# Substitutions in a minibinder against an Arthrobacter primase domain protein

An arginine sits on a target loop, just past a helix bearing two valines and just ahead of an isoleucine and two prolines, placing a positive charge beside a largely nonpolar surface. The target is a DNA primase/nucleoside triphosphatase C-terminal domain-containing protein from an unclassified Arthrobacter. Every structure and binding outcome here is computed, not measured.

Target: MNSPQIRLFLRDCIVRDETTDDALDLDAAYGLYVSWCVLNRKIPVPDHTFRTALHLEGIRPRKQGRTHILPGLRMTGPAATDYILNSSPNWAEGDPIDGQPFAPAAG

Starting binder, 74 residues: DELREFMKAVGPEDGEFYDALEASDDPEAQEILRLLEEAFALAKAEGMSPASRRGMERRIRLFRRQWLAYLAAQ

Folding the sequences together gives this model.
């Protein structure tokens, strides 16, 4: 369905690394995908379609408690940096989300 | 306009962002608005699940950051 777009996302943002027990949370993968879409001016598919596309690409989520994980995968690239900065909790109400939430030396 | 109301519900800054994009003659603003509208339509078509809602909120805030940086660079 949207497999070419998802394939590009995976190429740019996802590294397979089975040398550790690292796993990527499925919700984090979707957030990363949204960030990648903003950086690349793409229209993201909704989360259900995204999960179906991962299956078509051979990426199968595994349950871990109440969440789903993608074993052996980790995020990389400029979209990963952007996602991490924009997914952190707001440490101070009223501060700009992107500017200074955790960087007191920069603030 | 449903997107406008959605963005106002996300936050007052986001409602102002919508209005600024709509009022601008800059092709960059119109492109961002198009990208937001099209993503919103797809999310609505699936019923705006909690994950899709969070994705739209993230998308709005990231484009607002890009827009502000773009204006600062003009």
């Amino acid at each position: 369905m949207n497999s070419p777009q998802i394939r590009l996302f995976l190429r740019d943002c996802i590294v397979r690394d089975e040398t550790t027990d690292d796993a990527l949370d499925l919700d984090a993968a979707y957030g990363l995908y949204v960030s990648w879409c903003v950086l690349n001016r793409k229209i993201p598919v909704p989360d259900h379609t995204f999960r179906t596309a991962l299956h078509l690409e051979g990426i199968r989520p595994r349950k871990q408690g109440r969440t789903h994980i993608l074993p052996g995968l980790r995020m990389t690239g400029p979209a990963a940096t952007d996602y991490i900065l924009n997914s952190s909790p707001n440490w101070a109400e009223g501060d700009p989300i992107d500017g200074q939430p955790f960087a007191p030396a920069a603030g | 306009d449903e997107l406008r109301e959605f963005m106002k519900a996300v936050g007052p800054e986001d409602g102002e962002f919508y209005d600024a994009l709509e009022a601008s003659d800059d092709p960059e603003a119109q492109e961002i608005l198009r990208l937001l509208e099209e993503a919103f339509a797809l999310a609505k078509a699936e019923g705006m699940s909690p994950a899709s809602r969070r994705g739209m909120e993230r998308r709005i805030r990231l484009f607002r950051r890009q827009w502000l940086a773009y204006l600062a660079a003009q």

Binder helix 3 lies along the target loop from R41 to P46, while helix 4 covers target G31, V34, S35 and V38. Each variant makes its substitutions in the incumbent, the best binder so far.

## I32F/L35F/F63E

With I32F/L35F/F63E, the binder is predicted to rank far below the starting design. Originally, L35 rests against target R41 and I43, F63 covers target V38 and R41, and I32 grazes that arginine. The variant has no reliable placement. Crowding or a charge beside the valine could be responsible.

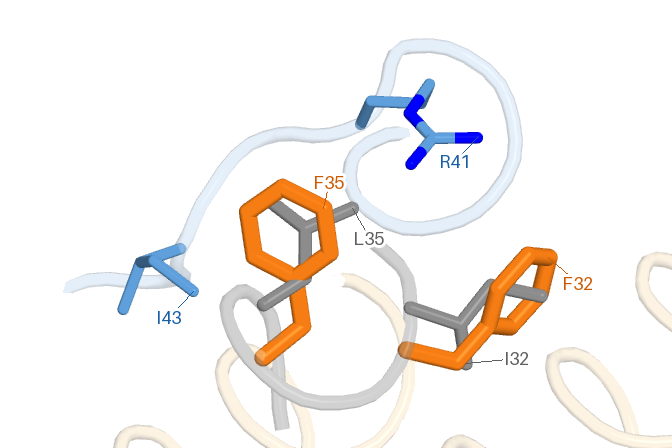
L35F and I32F near target R41 and I43, with old side chains gray, new ones orange and target residues blue. Throughout, dashed lines are the polar contacts of just the one model drawn; the text goes by what most predictions agree on, which may be fewer bonds.

## E46N/R61K

E46N/R61K is predicted to enhance affinity and becomes the incumbent. Asparagine keeps the contact with target P46 and trades a hydrogen bond to T49 for packing against H48. Binder S49 gains a hydrogen bond to target D47. Position 61 makes no lasting contact either way, which suggests, without isolating it, a role for position 46.

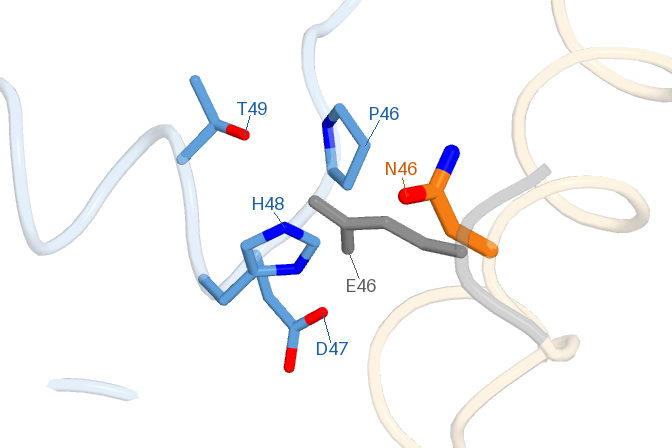
E46N beside target P46, D47, H48 and T49.

## E38A/R59Y

In E38A/R59Y, modelled binding is stronger than in the incumbent, and both substitutions carry forward. Like the arginine, Y59 touches target V38 and hydrogen-bonds to the K42 backbone, but it also reaches target V34, C37 and P44, a nonpolar patch that plausibly suits a ring. Binder A38 still meets target I43. Binder S52 and R58 gain hydrogen bonds to the target backbone, and S52 settles against target P46, while binder S49 loses its bond.

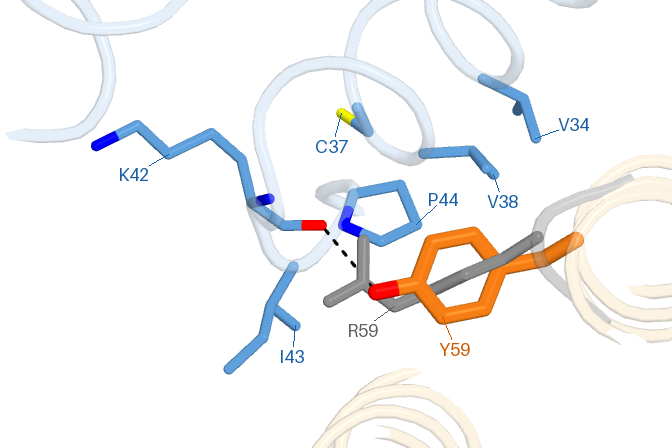
R59Y among target V34, C37, V38, K42 and P44.

## L42A/N46E/G55A

In L42A/N46E/G55A, predicted recognition of the target is poorer than in the incumbent. Binder positions 42 and 52 both lose their hold on target P46. E46 adds a hydrogen bond to target H48 and A55 meets target Y30, but these apparently fail to compensate for uncovering the proline.

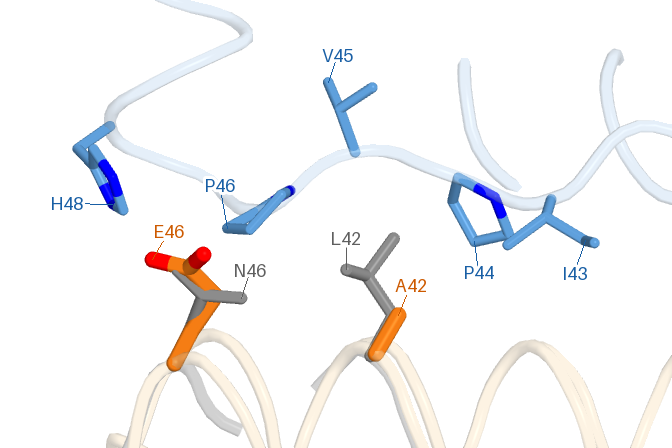
N46E and L42A along target I43, P44, P46 and H48.

## A38E/F63H

With A38E/F63H, the binder is expected to rank far below the incumbent. A38 touches target I43 and F63 covers target V38 and R41, whereas the variant finds no dependable pose. Both replacements are more polar, but the starting design accommodates E38, so the contacts leave the size of the loss unexplained.

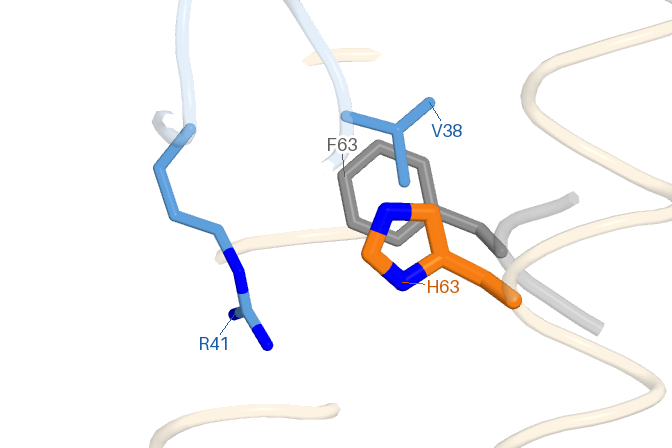
F63H near target V38 and R41, with the variant laid onto the earlier design's pose.

## E28L/R58E/F63W

E28L/R58E/F63W is computed to reduce affinity sharply, leaving the complex uncertain. Leucine cannot keep E28's salt bridge to target R41, and tryptophan enlarges the ring beside target V38. R58 lies against target G31, V34, Y83 and W91 and hydrogen-bonds to S35, S87 and the G31 backbone, a network that a shorter, acidic side chain probably cannot sustain.

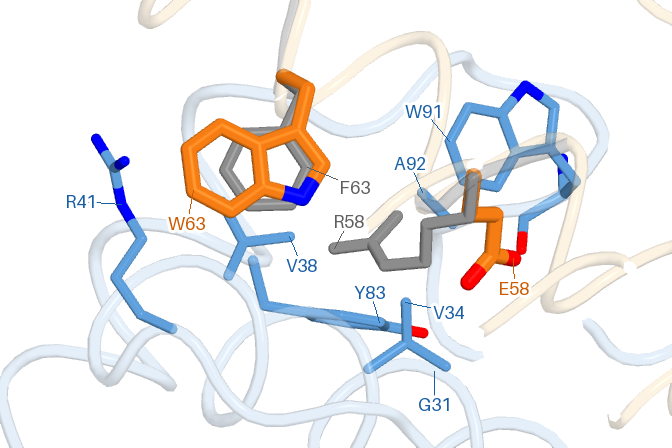
R58E and F63W near target G31, V34, V38, R41 and Y83, with the variant laid onto the earlier design's pose.

## G55S/Y59W

In G55S/Y59W, predicted binding is far weaker than in the incumbent. G55 only skims target Y30 and V34, and Y59 occupies the neighbouring patch. No trustworthy pose emerges, perhaps because enlarging side chains one helical turn apart overfills this space.

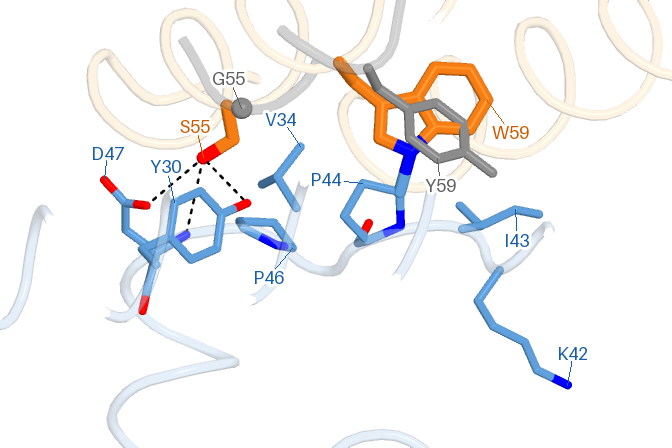
Y59W and G55S near target Y30, V34, K42 and P44.

## G55L/Q66E

In G55L/Q66E, modelled recognition is far poorer than in the incumbent. Leucine reaches target Y30, V34 and P44, but binder A39, A51 and S52 lose packing along the target's P44 to D47 stretch, as though the added bulk props the helices away. E66 touches target V38 in place of glutamine's hydrogen bond to R41.

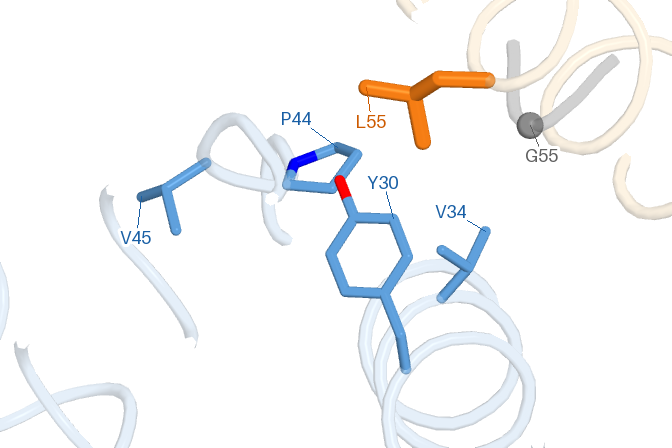
G55L against target Y30, V34, P44 and V45.

## Y59N/L62A

With Y59N/L62A, the binder is predicted to rank far below the incumbent, with no convincing placement. Y59 and L62 flank target V38, the leucine also touching target S35 and N86. Shortening both probably strips away much of helix 4's nonpolar contact.

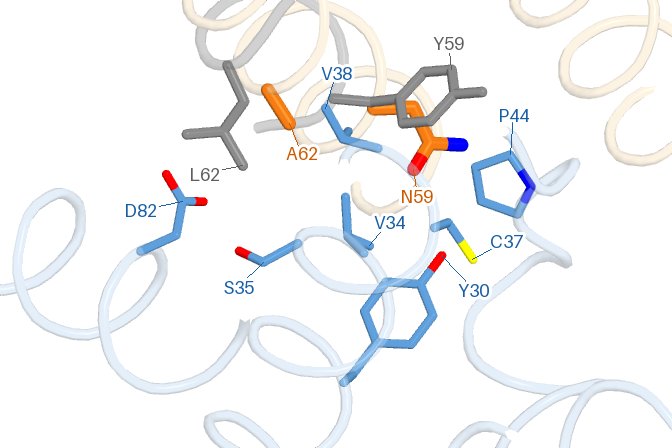
Y59N and L62A around target V34, S35, C37, V38 and P44.

## Y59F/Q66F

Y59F/Q66F is predicted to reduce affinity. F59 preserves the ring's packing but lacks the hydroxyl for bonding to the target K42 backbone. F66 merely brushes target R41, where glutamine makes a hydrogen bond. Either loss could outweigh a new bond from binder N46 to target H48.

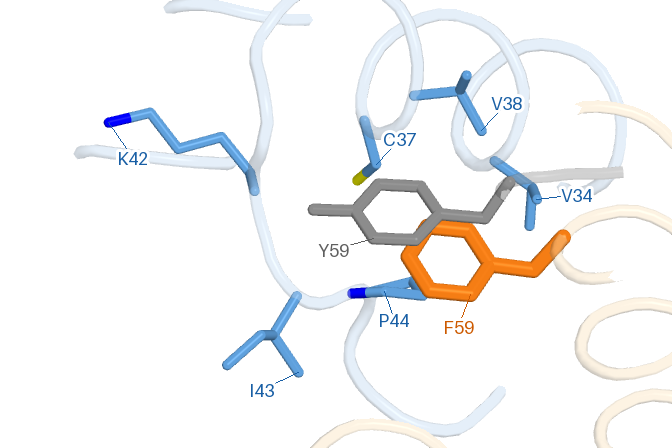
Y59F among target V34, C37, V38, K42 and P44.

## L42M/R54K

In L42M/R54K, computed binding is about as strong as in the incumbent, which stays. Methionine takes over leucine's contact with target P46, a conservative exchange. On helix 4, R54 rests on target F102, whereas lysine only grazes target W91 and A92.

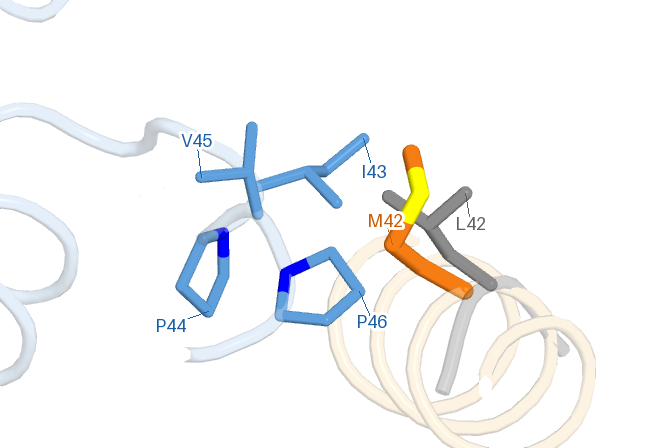
L42M near target I43, P44 and P46, with the old binder laid onto the new pose.

## L42R/F63L

In L42R/F63L, predicted recognition roughly equals the incumbent's, and neither substitution is kept. Arginine still covers target P46, presumably with its aliphatic stem, and adds packing and a backbone hydrogen bond at target I43. L63 leaves target R41 but retains V38, suggesting that a ring is optional here.

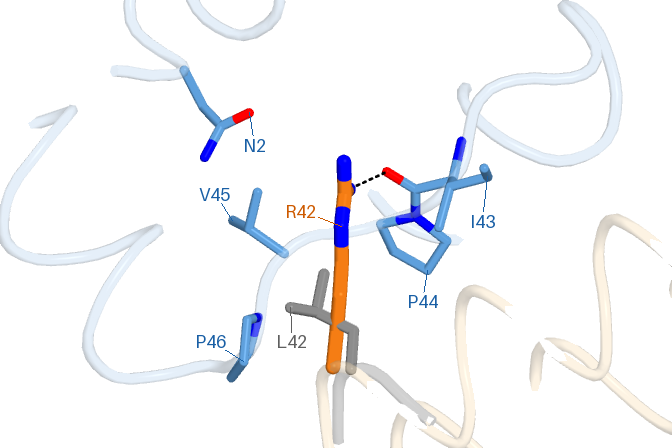
L42R near target I43, P44, V45 and P46.

## E57M/Y59F

With E57M/Y59F, the binder is expected to rank alongside the incumbent, which stays. Position 57 has no persistent contact, and F59 again keeps the packing without the bond to target K42. Binder S49 and S52 gain bonds to target D47. The hydroxyl looks dispensable, which points toward Q66F in the earlier pairing.

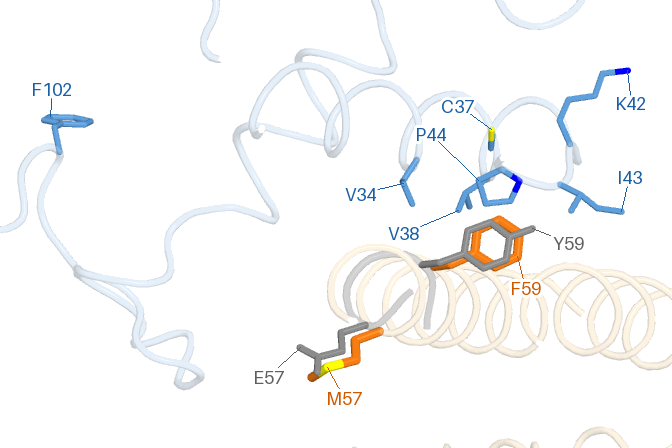
Y59F and E57M with target V34, C37, V38, K42, P44 and F102.

## I32M/L35M/F63Y

I32M/L35M/F63Y is modelled as reducing affinity. All three positions keep their contacts around target R41, and M35 adds target K42. Elsewhere, binder A39, S52 and Y59 lose target P44, P46 and C37 respectively, so the cost may lie in a shift of the whole binder.

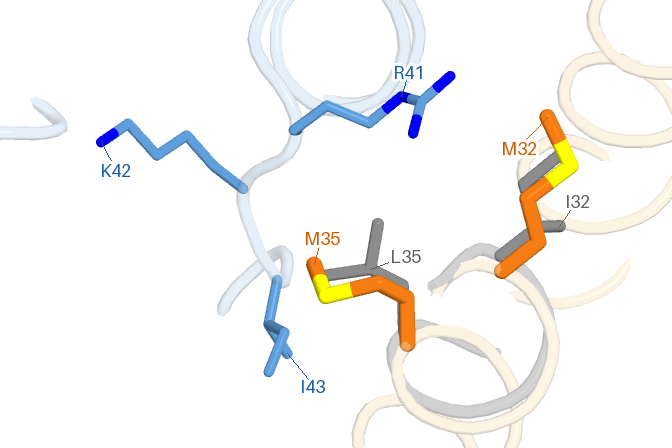
L35M and I32M beside target R41, K42 and I43.

## N46E/F63H/Q66E

In N46E/F63H/Q66E, predicted binding is stronger than in the incumbent, and all three substitutions carry forward. E46 lies against target P46 and H48 and hydrogen-bonds to the H48 and T49 backbone and the T49 side chain. A carboxylate suits such a helix start, where backbone amides are exposed. H63 and E66 give up target R41 and stay near V38, while binder R65 gains a salt bridge to target D82. Glutamate at 46 also appears in lower-ranked designs, so its value seems to depend on context.

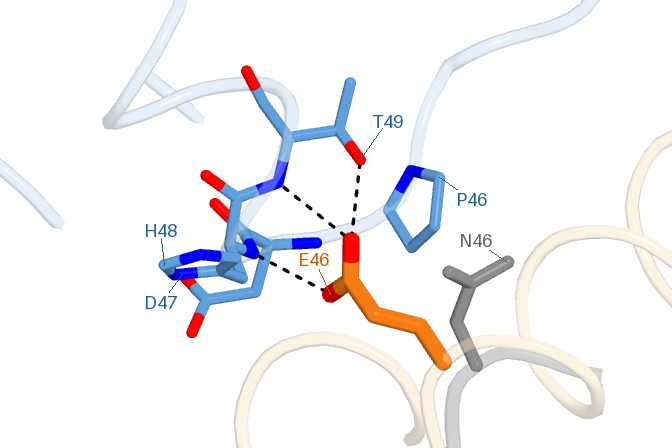
N46E beside target P46, D47, H48 and T49.

## E28W/L42F/S52V

In E28W/L42F/S52V, computed recognition is far poorer than in the incumbent. W28 replaces the salt bridge to target R41 with simple packing, and V52 loses serine's hydrogen bond to the target D47 backbone. F42 adds target I43, but binder E46 loses its bonds to target T49. Extra nonpolar surface appears to be a poor exchange for these polar links.

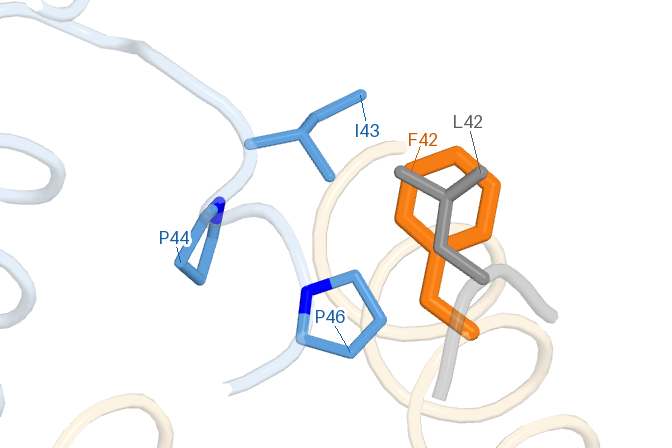
L42F against target I43, P44 and P46.

## A39I/E46K

With A39I/E46K, the binder is predicted to rank far below the incumbent. Lysine retains target P46 but none of the hydrogen bonds to H48 and T49, and its positive charge may be unwelcome at a helix start. I39 touches target I43 as well as P44, and its bulk could also contribute.

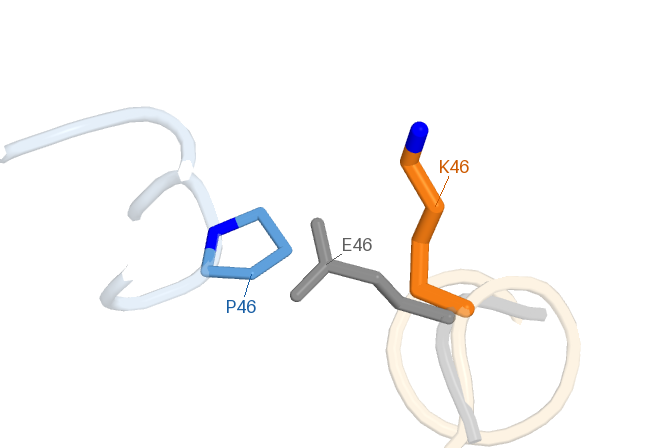
E46K beside target P46, with the old binder laid onto the new pose.

## A39P/E46V

A39P/E46V is predicted to be roughly neutral for affinity and is not kept. P39 meets target I43 and P44, while binder L35 loses the former. Valine touches target P46 and forfeits glutamate's hydrogen bonds, so their loss alone is unlikely to explain A39I/E46K.

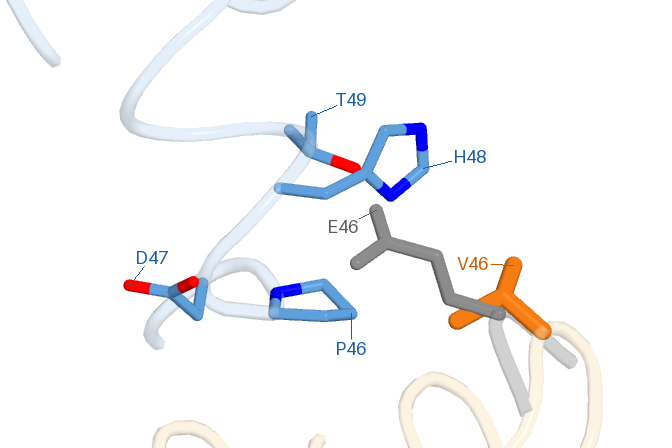
E46V beside target P46, D47, H48 and T49.

## A43I/H63N

In A43I/H63N, modelled binding is about as strong as in the incumbent, which stays. Isoleucine firms up alanine's faint contact with target P46, and N63 keeps histidine's contact with target V38. Binder E46 loses its bonds to the target backbone, possibly cancelling any gain.

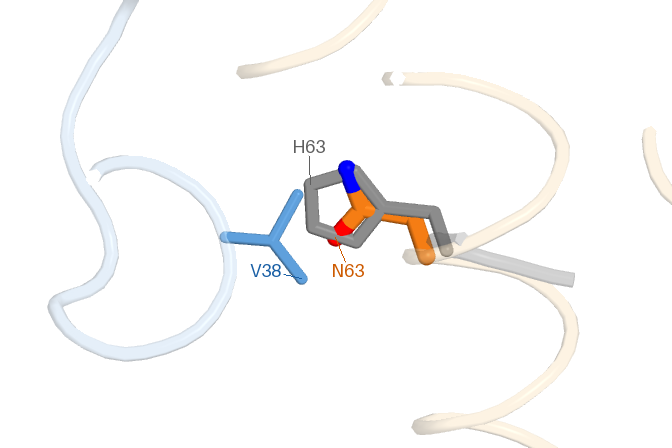
H63N beside target V38.

## The final design and what the target wants

The overall best design comes from N46E/F63H/Q66E. With position 46 back at glutamate, it differs from the start by E38A/R59Y/R61K/F63H/Q66E. It is predicted to bind far better than the start, with a confidently modelled interface.

Final binder: DELREFMKAVGPEDGEFYDALEASDDPEAQEILRLLEAAFALAKAEGMSPASRRGMERYIKLHRREWLAYLAAQ

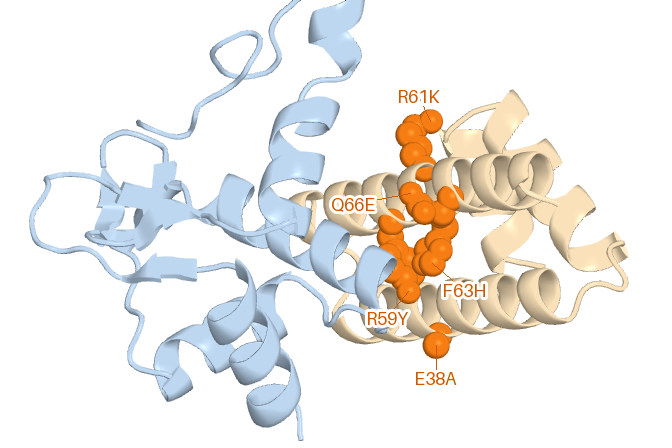
The final complex, with the target pale blue, the binder pale orange and side chains that differ from the start as orange spheres.

On binder helix 4, the predictions favor tyrosine or phenylalanine at 59 against target V34, C37, V38 and P44, supported by L62 and the hydrogen-bonding R58. They favor glycine at 55 and serine at 52, beside the target D47 backbone. Position 63 accepts several medium-sized, uncharged side chains against target V38, depending on the accompanying substitutions.

On helix 3, they favor a side chain at 42 long enough to cover target P46, small residues at 38 and 39, and glutamate at 46 by target H48 and T49, although asparagine and valine also serve in some settings. Binder E28, R54 and R65 border the final interface with salt bridges to target R41, D27 and D82.

The predictions disfavor variants with bulk at 55, tryptophan at 59, shortened side chains at 59 and 62, glutamate at 58 or 63, lysine at 46, or a nonpolar residue at 28. Each of these is tested only in combination, so individual blame remains an inference.